Target, a cupin domain-containing protein from Actinomycetes: MRIVRSTETRRTATPAAVMTTLASPTLGDAPFPLWRVEAAPGTAGPLHRVDAPQIWTLTAGTVTVEEGAVEGDTVEGGAAETGGEATELAAGDTLVIPAGQDRRFTPGPAGFTAIVAGPAGMRAAVPAAPDQLVDLAWAA

Starting nanobody, numbered sequentially along the chain: QVQLVESGGGLVRTGGSLRLSCAASGSGVIILSAKWYRQAPGLQREWIATIYLEGGIEYASSVEGRFTGSRENEETVYLYLNNLEPEDTAVYYCEVEIFLGTRYYWGQGTQVTVSS

Folding the sequences together gives this model.
Amino acid sequence: MRIVRSTETRRTATPAAVMTTLASPTLGDAPFPLWRVEAAPGTAGPLHRVDAPQIWTLTAGTVTVEEGAVEGDTVEGGAAETGGEATELAAGDTLVIPAGQDRRFTPGPAGFTAIVAGPAGMRAAVPAAPDQLVDLAWAA
Amino acid sequence: QVQLVESGGGLVRTGGSLRLSCAASGSGVIILSAKWYRQAPGLQREWIATIYLEGGIEYASSVEGRFTGSRENEETVYLYLNNLEPEDTAVYYCEVEIFLGTRYYWGQGTQVTVSS
């Protein structure tokens, strides 16, 4: 067995959130990554997708998750829509996100903390450039 | 590593036009937003436009109608400066946010000089 001590974890910050790698292929020889996300209040992340499924379990705070709009939702004449459905999650809730599902996370008033897992080698994209895949550095 | 370069400045007469470019290079670079600023000598930096990945563009009132932003692709945005006046003389900067990037990026700026 391998132990990754809390002092050995790897921290990666973006403007939207701090990701702490708890285990990964390069940290503890794990077959897939596990990381913690910590986000401050009020700042929505970008709309994006990942080419693999992910499991998100909230451990603190709240977050609103918006599913991406179906193409055509921006047509004139309808009510203004900012995306697909929006759902609030609280500590203890678990979200399973399919591969390719667009999503945006908006932290609640206290921010949020979550633990995330998914397959090794997952990559992300934005809907505007779906074929430009970006590696998740914290998952490597 | 991400590098950001502003370009397209130069000397132009009153009423002239220029196209400024803000280009990010690096592996997997996607600009989420690009903010254009300008700074004339002795003055505070002035925000002039923001170009978002999702197609939205915001302009400061001082330039609206004369300047037009656009996105060439995920790595490059433009700012078209039309009907230039001597008061538009400044160094123009682009600040970008990169998808999954670890900071905001700036370039060295590009000089725009408008003569009468």

The site is mostly loops. Initially, binder Phe99 in CDR3 lies against target Pro46, His48, Ala124, Ala125, Val126 and Val134, while binder Leu100 meets target Val134 and Trp138. In CDR2, binder Glu54 forms a salt bridge with target Arg104. All structures and binding changes here are computed, not measured. Each trial mutates the incumbent, the best binder so far, and is compared with it.

## Trial 1: CDR1 and CDR3

Leu32Tyr + Gly101Thr is predicted to impair binding severely. In the incumbent, Leu32 rests on target Pro46, and Gly101 grazes target Ala13, Thr14 and Pro15. Both replacements add bulk, but the variant has no reliable pose to show whether crowding is responsible.

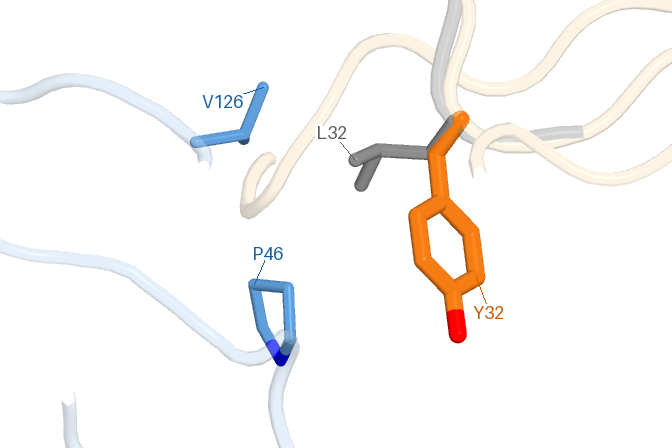
Leu32Tyr overlaid on the earlier pose near target Pro46 and Val126, with the old side chain gray, the new one orange and target residues blue. Here and below, any dashes link polar atoms that lie close in one sampled model; the text goes by what most predictions agree on, which may be fewer bonds.

## Trial 2: CDR1 and CDR2

Leu32Tyr + Leu53Ile is predicted to be strongly deleterious. Isoleucine moves the branch point of a side chain that lay against target Val126 and Ala128. The model cannot place this variant confidently, so the cause is unclear, and the starting design stays.

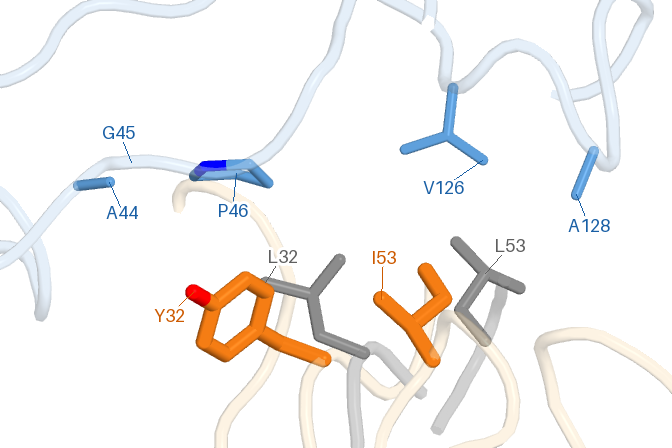
Leu32Tyr + Leu53Ile near target Pro46, Val126 and Ala128.

## Trial 3: CDR1 and CDR3

Leu32Tyr + Arg103Gly is predicted to improve binding. The pose shifts, and Tyr32 reaches target Pro15 as well as Pro46, a plausible gain because aromatic rings stack well on proline. Arg103 had no stable partner; glycine just brushes target Ala13.

Binder Glu54 gains contact with target Pro46 and a hydrogen bond to the Leu47 backbone, while binder Leu53 leaves target Val126 and Ala128. Given the earlier trials, tyrosine's value seems to depend on its company. Both mutations carry forward.

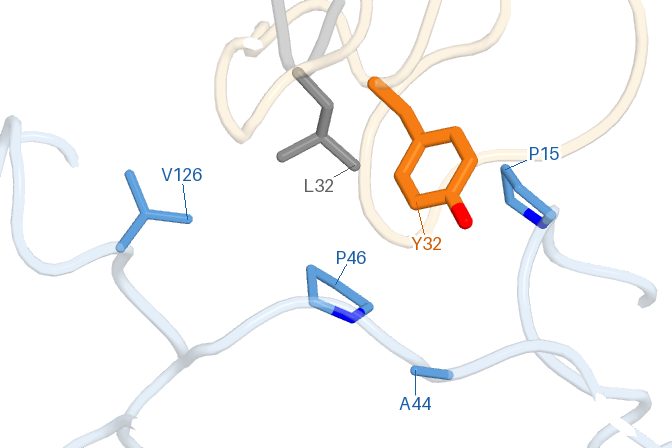
Leu32Tyr near target Pro15 and Pro46.

## Trial 4: all three CDRs

Gly28Asn + Gly56Asp + Gly101Thr + Tyr104Asn is predicted to be beneficial. Where Gly28 hardly touched the target, asparagine lies against target Leu133 and hydrogen-bonds to its backbone, a natural role for an amide. Binder Thr102 also gains a hydrogen bond to the target Ala13 backbone.

Binder positions 56 and 104 lack stable contacts before and after, and 101 remains marginal. Asn28 is the likeliest contributor, though it is not isolated. All four enter the incumbent.

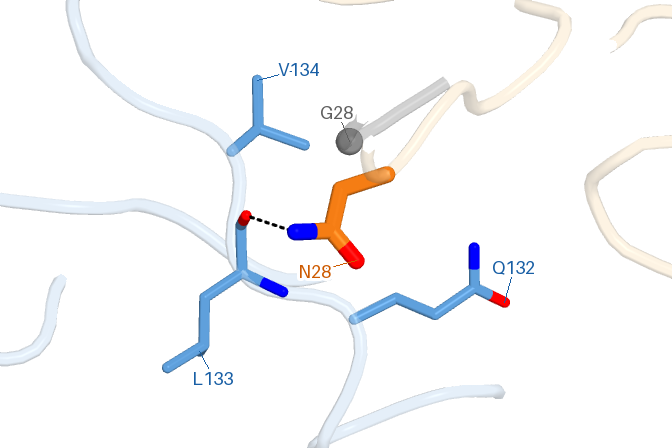
Gly28Asn near target Gln132, Leu133 and Val134.

## Trial 5: CDR2 and CDR3

Leu53Ile + Thr102Pro is predicted to improve binding. Ile53 keeps leucine's contact with target Pro46. Pro102 trades the hydrogen bond to target Ala13 for packing against Thr12, and may stiffen CDR3. Binder Tyr32 extends to target Ala16, while binder Phe99 leaves target Ala124. Both mutations are kept, with their separate effects unknown.

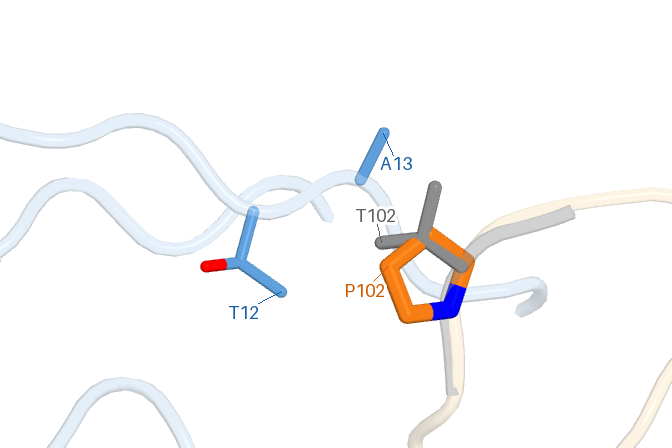
Thr102Pro near target Thr12 and Ala13.

## Trial 6: CDR1 and CDR2

For Tyr32Met + Ile53Leu, the prediction is a large loss of binding. Met32 abandons target Pro15, Ala16 and Pro46 for Val126, and Leu53 moves from target Pro46 to Val126 and Ala128. Binder Glu54 loses target Pro46 and the Leu47 hydrogen bond. Contacts resembling the starting ones return, suggesting that the incumbent's pair holds the binder against the prolines.

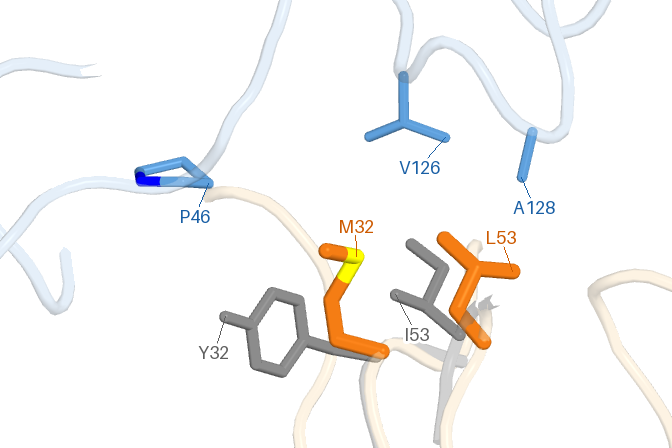
Tyr32Met + Ile53Leu near target Pro46, Val126 and Ala128, with the old binder overlaid on the new pose.

## Trial 7: CDR1 and CDR3

Asn28Ser + Ile98Ala + Thr101Ile + Pro102Leu is predicted to impair binding greatly. Serine, perhaps too short, loses the hydrogen bond to target Leu133. Positions 98 and 101 stay peripheral, while Leu102 meets target Ala13 and Thr14 instead of Thr12. Binder Val29 loses its backbone hydrogen bond to target Gln132, and binder Tyr32 leaves target Pro15 and Ala16, so much of CDR1's hold is gone.

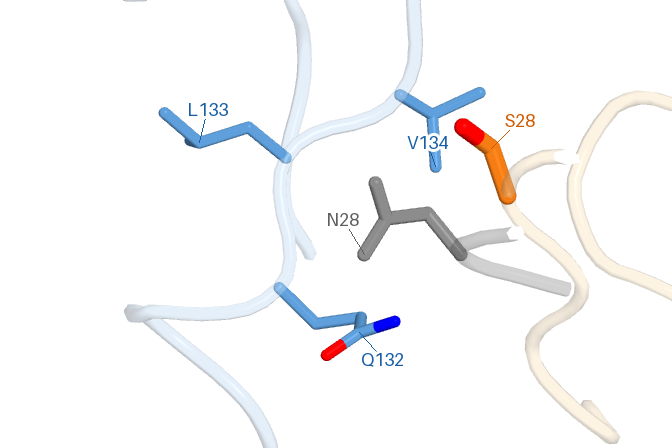
Asn28Ser near target Gln132, Leu133 and Val134.

## Trial 8: CDR1 and CDR3

Asn28Ser + Phe99Asn is predicted to be highly deleterious. No trustworthy pose emerges. Beyond shortening the partner of target Leu133, the pair replaces the ring lying against target Pro46, His48 and Val126 with a small polar group, probably a poor match for that largely nonpolar surface.

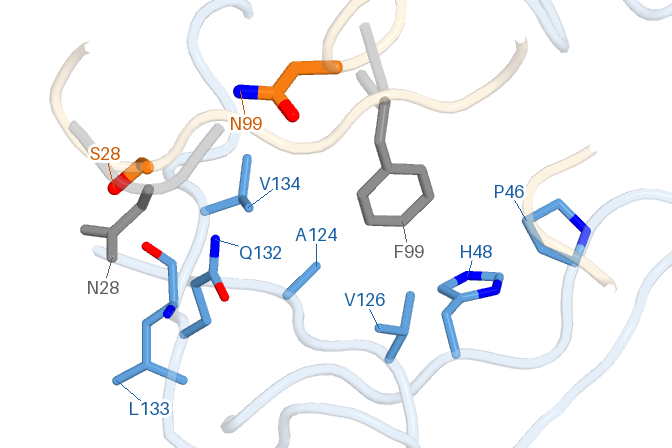
Asn28Ser + Phe99Asn overlaid on the earlier pose near target Pro46, His48, Val126 and Leu133.

## Trial 9: CDR3

Ile98Trp + Thr101Ser sharply impairs predicted binding. Despite its size, Trp98 only grazes target Pro15, as isoleucine did, and Ser101 stays marginal. The losses lie elsewhere: binder Leu100 leaves target Val134, binder Tyr32 leaves target Ala16, and binder Asn28 leaves target Gln132. The loop may be rearranging, and new framework contacts do not appear to compensate.

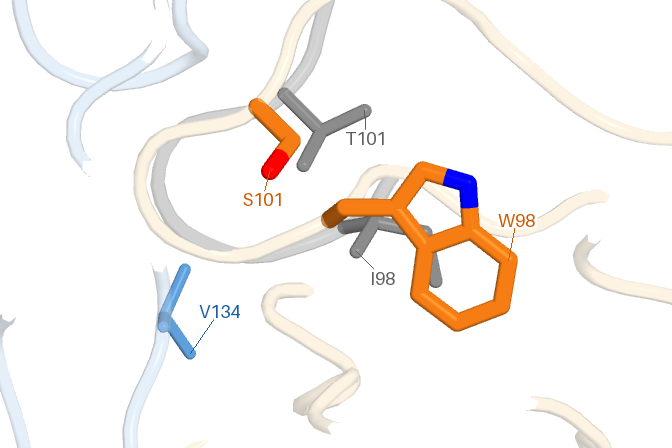
Ile98Trp + Thr101Ser near target Val134.

## Trial 10: CDR1 and CDR3

Ile30Phe + Tyr32Phe + Ile98Tyr + Phe99Arg is predicted to impair binding severely. The set enlarges Ile30, which lay against target Val126 and Val134, removes the Tyr32 hydroxyl, enlarges peripheral Ile98 and puts a charge at 99. Burying that charge could be costly, but the pose is too uncertain to assign blame.

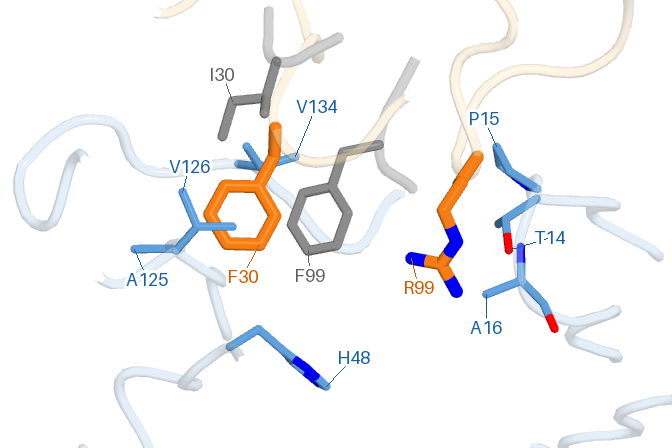
Ile30Phe + Phe99Arg overlaid on the earlier pose near target His48, Val126 and Val134.

## Trial 11: CDR2 and CDR3

Glu54Tyr + Thr101Asp is predicted to be strongly deleterious. Tyr54 still touches target Pro46, but the salt bridge to target Arg104 and the hydrogen bond to Leu47 disappear. Asp101 remains as marginal as threonine, and binder Ile30 loses target Val134. Losing the carboxylate at 54 is the likeliest explanation.

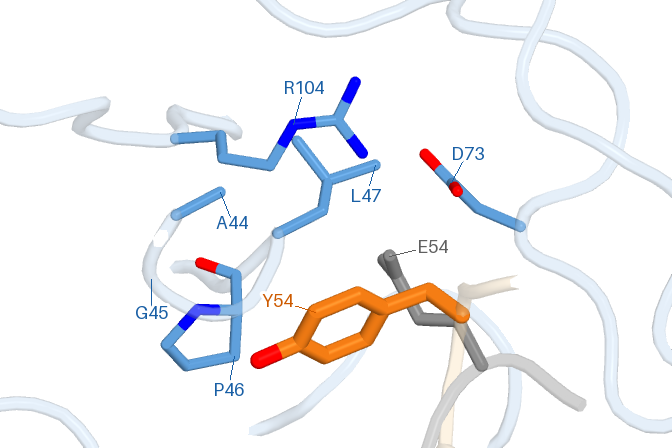
Glu54Tyr near target Pro46, Leu47 and Arg104.

## Trial 12: CDR1 and CDR3

With Asn28Lys + Tyr32Leu + Thr101Gly + Pro102Thr, predicted binding falls steeply. Lys28 hydrogen-bonds to target Gln132 instead of Leu133, and Leu32 retains only target Pro46. Gly101 stays peripheral, and Thr102 merely brushes target Thr12 and Ala13. The pose shifts, pulling binder Ile53 and Glu54 off target Pro46, which suggests these contacts depend on one another.

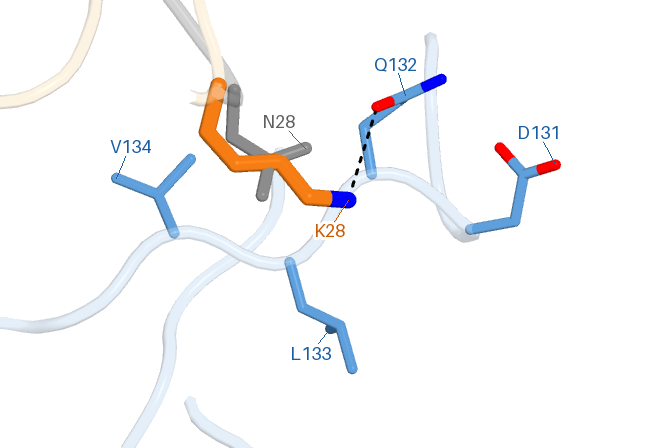
Asn28Lys near target Gln132 and Leu133.

## Trial 13: CDR2 and CDR3

Ile53Phe + Phe99Arg is predicted to impair binding greatly. Both original side chains touch target Pro46, so added bulk at one and charge at the other may disrupt the same patch. Without a dependable pose, this remains conjecture.

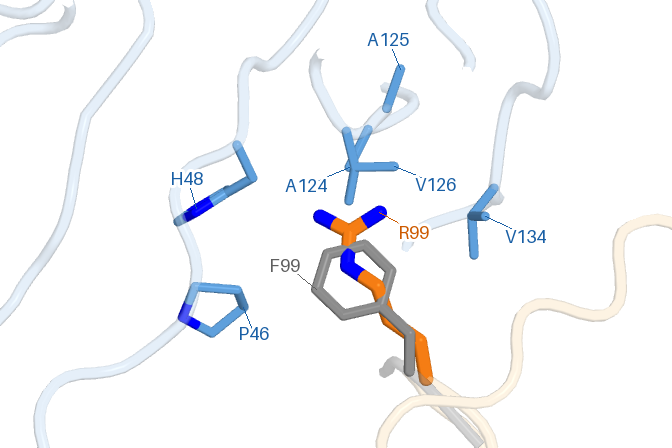
Phe99Arg overlaid on the earlier pose near target Pro46, His48 and Val126.

## Trial 14: CDR1 and CDR2

Tyr32Pro + Ile53Leu is predicted to be highly deleterious. The binder cannot be placed with confidence. Proline probably cannot span target Pro15, Ala16 and Pro46 as tyrosine does, and may distort CDR1; leucine also alters the neighboring contact with target Pro46.

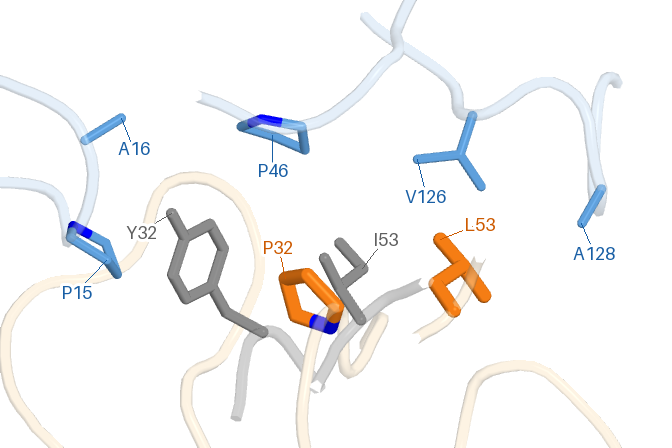
Tyr32Pro + Ile53Leu near target Pro15, Ala16 and Pro46.

## Trial 15: CDR1 and CDR3

Val29Pro + Phe99Tyr + Thr101Ser + Pro102Leu brings a large predicted loss of binding. Proline removes the backbone NH at 29, which may supply the hydrogen bond to target Gln132. Tyr99 adds a hydroxyl to a packed ring, Ser101 trims a marginal residue, and Leu102 replaces the partner of target Thr12. No reliable pose distinguishes these effects.

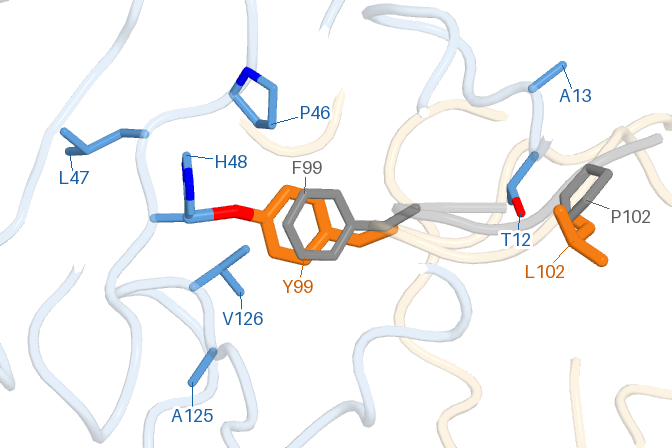
Phe99Tyr + Pro102Leu near target Thr12, Pro46, His48 and Val126.

## What the target wants

The best design comes from trial 5 and is predicted to bind far better than the start, with a confidently modelled interface: QVQLVESGGGLVRTGGSLRLSCAASGSNVIIYSAKWYRQAPGLQREWIATIYIEGDIEYASSVEGRFTGSRENEETVYLYLNNLEPEDTAVYYCEVEIFLTPGNYWGQGTQVTVSS

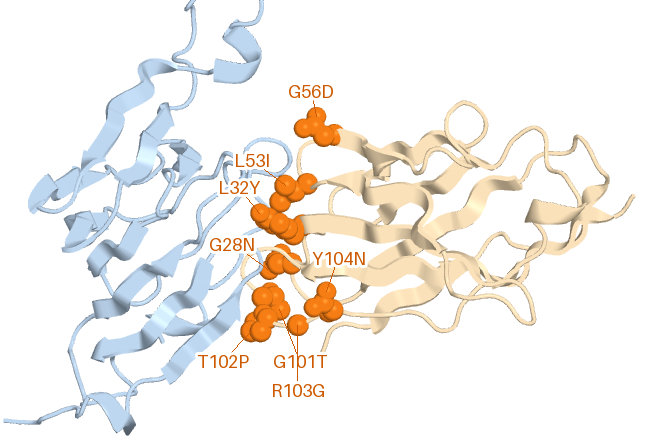
The final complex, with the target pale blue, the binder pale orange and side chains differing from the start as orange spheres.

The predictions favor nonpolar packing supported by well-placed polar groups. On the binder, Tyr32 spans target Pro15, Ala16 and Pro46, while Phe99 covers target Pro46, His48 and Val126. Aliphatic side chains complete the packing: Ile30 on target Val126 and Val134, Ile53 on Pro46, Leu100 on Val134 and Trp138, and Pro102 on Thr12.

The favored polar anchors are an acid at binder 54 for target Arg104 and the Leu47 backbone, an amide at binder 28 for the target Leu133 backbone, and the binder Val29 backbone for target Gln132. Binder Glu74 and Glu75 also meet target Gln132, and binder Glu97 touches target Pro15. Gly103 is worth retaining, since Tyr32 appears in improved designs only alongside it.

The predictions argue against nonaromatic residues at 32, polar or charged replacements at 99, removing the acid at 54, and added bulk at 98. Every trial combines mutations, so these preferences are inferences that single substitutions would need to test.